Student: The site on this target, a C-methyltransferase domain-containing protein from Rhodococcus, has a proline in a loop, with a helix nearby. What does that offer a binder?

Tutor: A rigid, nonpolar ring for side chains to rest against. Bear in mind that every structure and outcome here is a model's prediction, with nothing measured in an assay.

Student: The target sequence is: MDELVSWLRKSAAEHRRVFAYGAASRAVALFARAGVDRSVMEAVADGSPAKAGRRMPGTDVPIVDLTALRDASPDCILLTIPDLLPEVRAQFPEFEGRWCIPPDSRHGVRWVG

The starting design, a 63-residue minibinder, is: MSKIEEFDKKFEEIMKKAPDFEEKAEELDEWLEELDEVIDENPELWDEAWDVMNKYYDWLSKN

How do they meet?

Tutor: The binder's third helix lies across that proline, P57, and the target helix bearing V28, A29 and A32. Its second helix reaches the target's S25. Each edit is made to the binder and compared with the parent sequence, the best design so far.

Student: Take E33H, in the second helix. The glutamate has no steady contact with the target.

Tutor: Predicted affinity holds level, so the edit is dropped. The histidine only grazes the target's R26, apparently too lightly to matter.

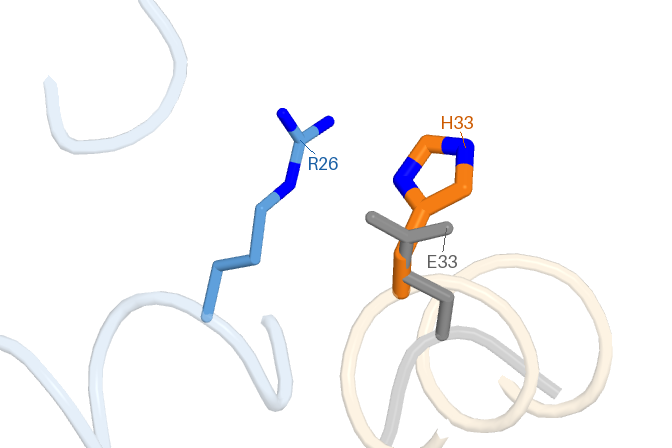
E33H beside the target's R26, with the old side chain gray, the new one orange and target residues blue. Only one of the repeated predictions is pictured each time, with dashes for its possible hydrogen bonds; some don't hold up in repeat predictions, and the text doesn't count them.

Student: What about W46Y? This third-helix tryptophan rests against the target's K51, R54, P57 and I63.

Tutor: The prediction is about the same, and W46 stays. Tyrosine keeps K51 and R54 but loses P57 and I63, which suggests a smaller aromatic ring suffices here.

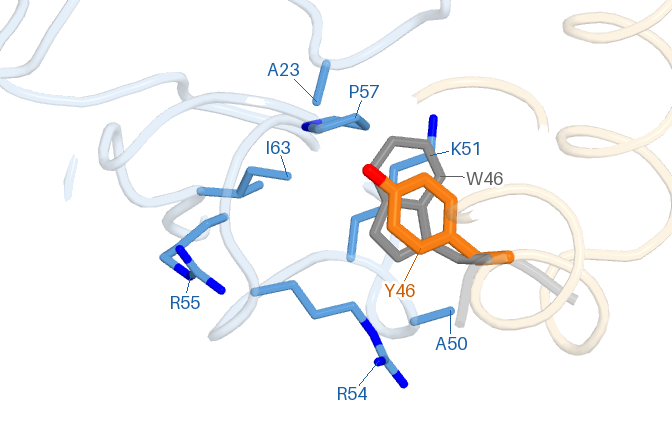
W46Y among target residues including K51, R54, P57 and I63.

Student: D36, in the second helix, touches the target's S25 and hydrogen bonds to both its side chain and its backbone. How does D36T fare?

Tutor: It is predicted to bind more weakly, and the model cannot place it reliably. Threonine's hydroxyl probably cannot stand in for a carboxylate that accepts hydrogen bonds through both oxygens.

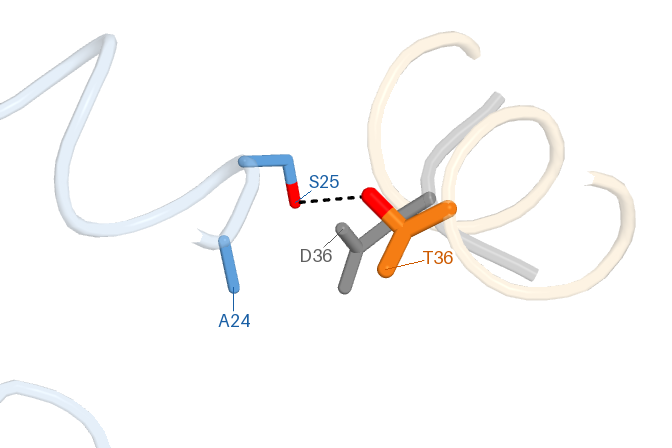
D36T near the target's A24 and S25.

Student: And D47Q? That third-helix aspartate forms a salt bridge with the target's R54.

Tutor: It comes out behind in the prediction, with an uncertain binding position. Glutamine is polar but neutral, so losing the attraction to arginine is the likely cause. Both aspartates stay.

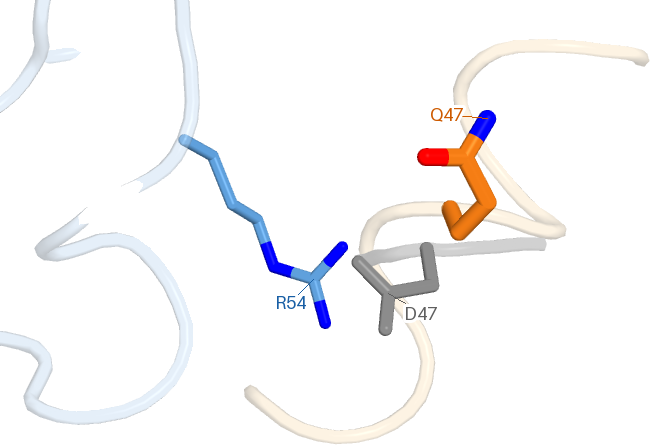
D47Q with the target's R54.

Student: L60, near the end of the third helix, lies against the target's A29, A32 and R33. What does L60N do?

Tutor: Predicted affinity hardly moves, and leucine is retained. Asparagine lets go of A29 but still meets A32 and R33, so a polar residue of similar size seems tolerable.

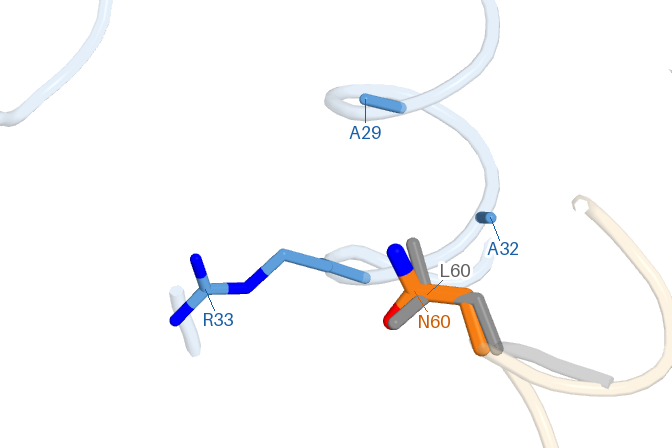
L60N beside the target's A29, A32 and R33.

Student: What about M53Y, midway along that helix? The methionine touches the target's S25 and P57.

Tutor: This variant is predicted to bind more tightly and becomes the parent sequence. Tyrosine keeps those contacts and reaches the target's V28, while the binder's W46 trades the target's R54 for A50. A broad, stiff ring plausibly fills the space between proline and helix better than flexible methionine.

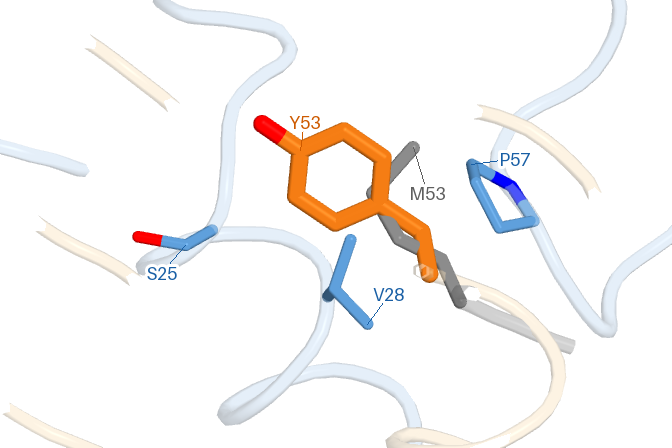
M53Y with the target's S25, V28 and P57.

Student: With Y53 in place, how does D36M do? The aspartate still hydrogen bonds to the target's S25.

Tutor: Predicted affinity falls sharply, and no trustworthy arrangement emerges. Methionine is longer and a poor hydrogen bond acceptor, so it presumably leaves the serine without a partner.

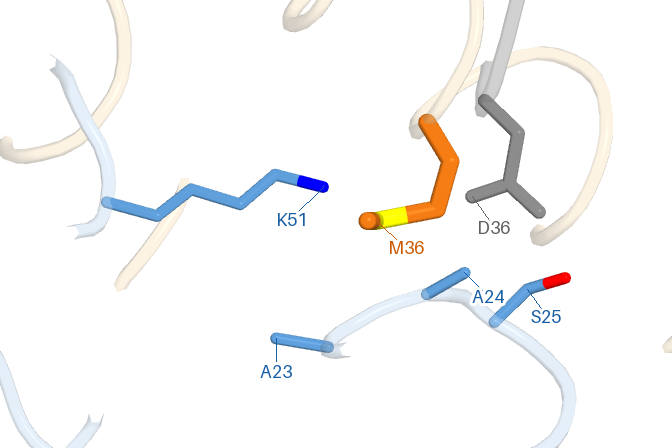
D36M near the target's A23, A24, S25 and K51.

Student: The binder's Y57, in the third helix, nestles among the target's V28, F31, A32, P57, G58 and T59. What happens with Y57F?

Tutor: It comes out far behind in the prediction, with no dependable placement. Only the hydroxyl is removed, so that polar tip may matter, though the tyrosine's modelled contacts show no hydrogen bond to explain it.

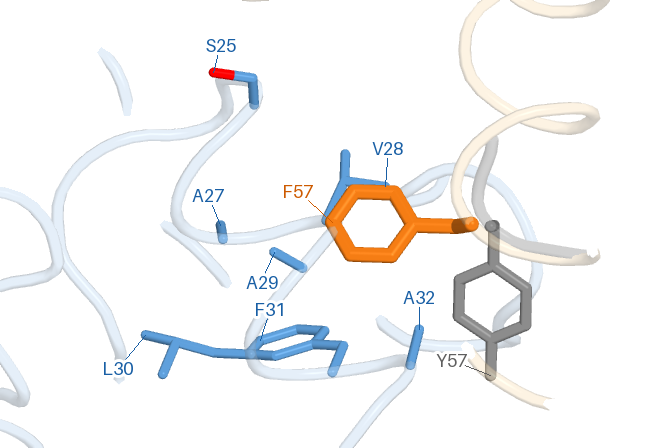
Y57F, laid onto the earlier design's pose, near the target's V28, F31 and A32.

Student: And Y57H, replacing the same tyrosine?

Tutor: That is roughly a tie in the prediction, so Y57 remains. Histidine touches the target's A32, P57 and G58 but misses V28, F31 and T59, and the binder's W46 regains the target's R54. Histidine and tyrosine both have a polar group that phenylalanine lacks, so polarity may count for more than ring size.

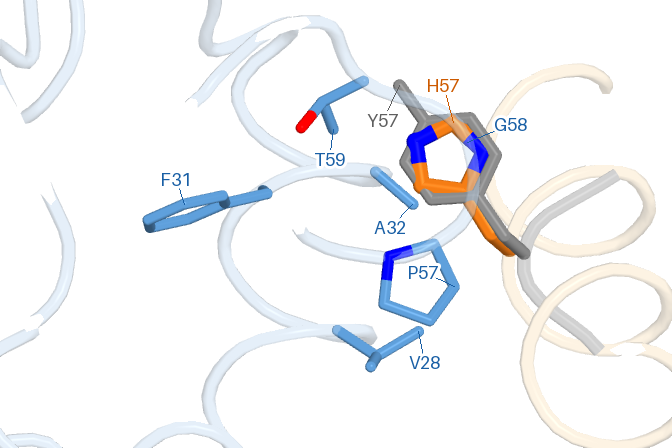
Y57H among the target's V28, F31, A32, P57, G58 and T59.

Student: In this parent sequence, L60 touches the target's A29 and A32. What about L60A?

Tutor: It is predicted to bind more weakly, and its position on the target is doubtful. A lone methyl group is probably too short to reach those alanines, whereas asparagine could still reach A32.

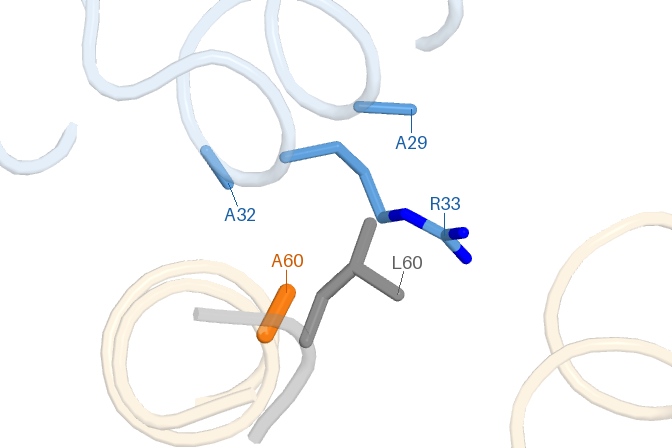
L60A facing the target's A29, A32 and R33.

Student: How does D36Y do in place of the aspartate bonded to the target's S25?

Tutor: Predicted affinity falls a long way, and the model finds no convincing fit. Tyrosine can hydrogen bond, but its hydroxyl sits beyond a bulky ring, likely far from where the carboxylate was. The parent sequence is unchanged.

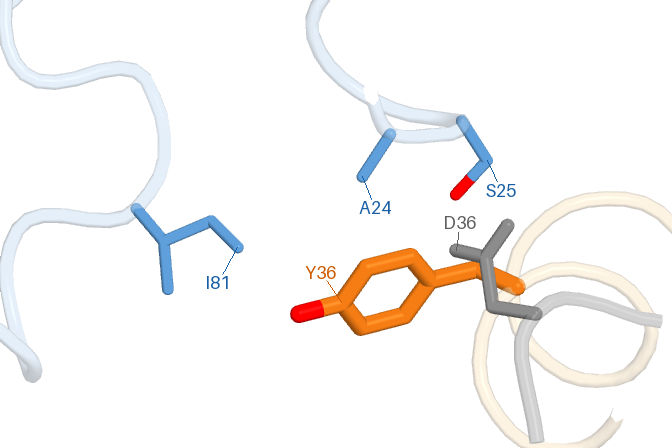
D36Y with the target's A24, S25 and I81.

Student: What about D29F, in the second helix? That aspartate makes no lasting contact with the target.

Tutor: The variant is predicted to bind much more tightly, and it takes over as the parent sequence. Phenylalanine lies against the target's R26. An aromatic face suits arginine's long chain and flat, charged tip, so the gain likely comes from covering surface that the aspartate left unused.

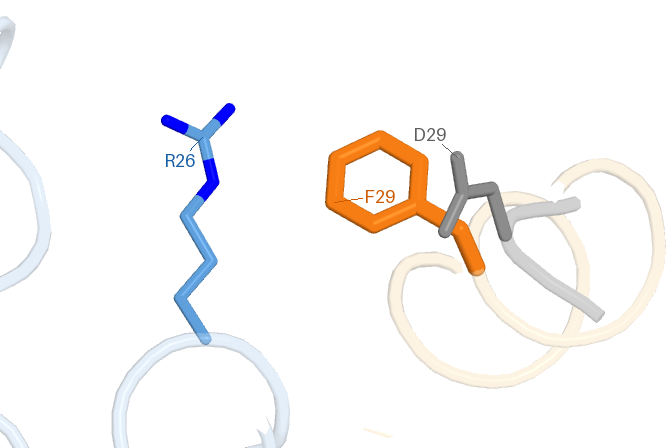
D29F beside the target's R26.

Student: With F29 present, D36 touches the target's A24 as well as bonding to S25. What does D36M do in this setting?

Tutor: It again comes out far behind in the prediction, without a reliable binding position. The added ring apparently cannot make up for losing the hydrogen bonds to the serine.

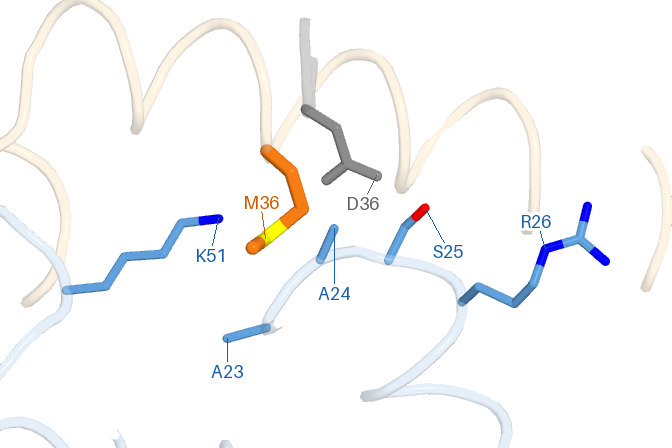
D36M near target residues including A24, S25 and R26.

Student: And S61K? The serine, at the end of the third helix, just brushes the target's A32.

Tutor: Predicted affinity is essentially unchanged, and serine stays. Lysine does settle against A32, but a flexible chain at the rim probably adds little.

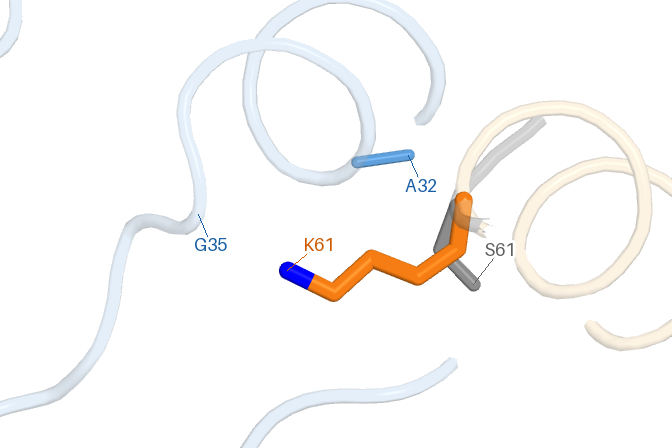
S61K near the target's A32 and G35.

Student: The binder's N54, in the third helix, touches the target's P57 and hydrogen bonds to the backbone of G58. How does N54Y fare?

Tutor: It is predicted to bind much more weakly, so N54 is kept. Tyrosine touches P57 and G58 but loses the hydrogen bond, and its neighbours shift. The binder's W50 and Y57 gain hydrogen bonds to the target's backbone at R55 and G58, and Y53 picks up V28. Meanwhile the binder's D36, W46 and W50 lose their packing against the target's A24, P57 and R55, respectively. The ring may be too bulky to preserve the fit that the small amide allows.

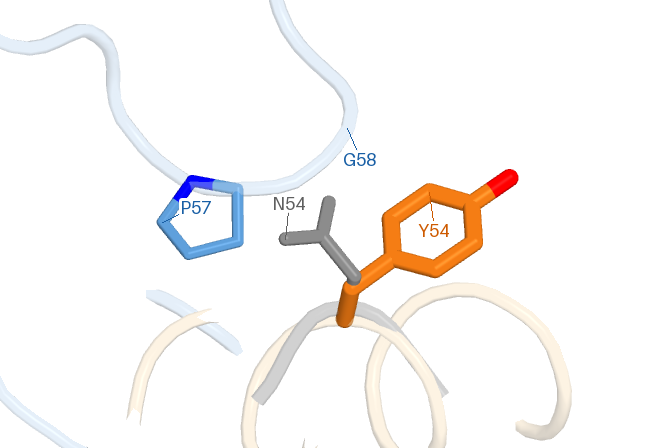
N54Y with the target's P57 and G58.

Student: What about L60F, where the leucine still lies against the target's A29 and A32?

Tutor: Predicted affinity falls steeply, and the edit is discarded. Phenylalanine keeps A29 and touches the target's R33, but loses A32. With alanine also behind and asparagine level, this spot appears to suit a medium-sized side chain.

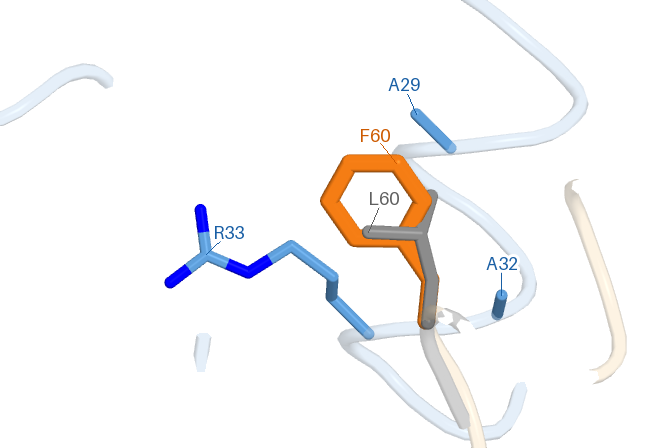
L60F beside the target's A29, A32 and R33.

Student: Which design is best overall?

Tutor: The one carrying M53Y and D29F. It comes out far ahead of the start in the prediction, and its interface is modelled with confidence. In that complex, the binder's E33 also forms a salt bridge with the target's R26.

Its sequence is: MSKIEEFDKKFEEIMKKAPDFEEKAEELFEWLEELDEVIDENPELWDEAWDVYNKYYDWLSKN

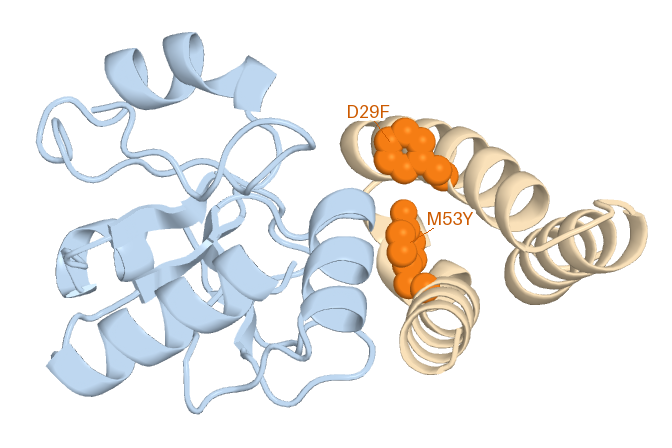
The final complex, with the target pale blue, the binder pale orange and the side chains changed by D29F and M53Y as orange spheres.

Student: So what does this target want from a binder?

Tutor: The predictions favor aromatic rings at binder position 29, against the target's R26, and at 53, between the target's S25 and P57. They also favor keeping the short polar side chains: the binder's D36 for the target's S25, D47 for R54, and N54 for the backbone of G58. Binder position 57 seems to need a ring with a polar group, and 60 a side chain about the size of leucine. Position 46 accepts tryptophan or tyrosine, while the edits at 33 and 61 make little difference.

By these predictions, avoid replacing D36, neutralizing D47, putting a bulky ring at binder position 54 or 60, shrinking 60 to alanine, or leaving a purely nonpolar ring at 57.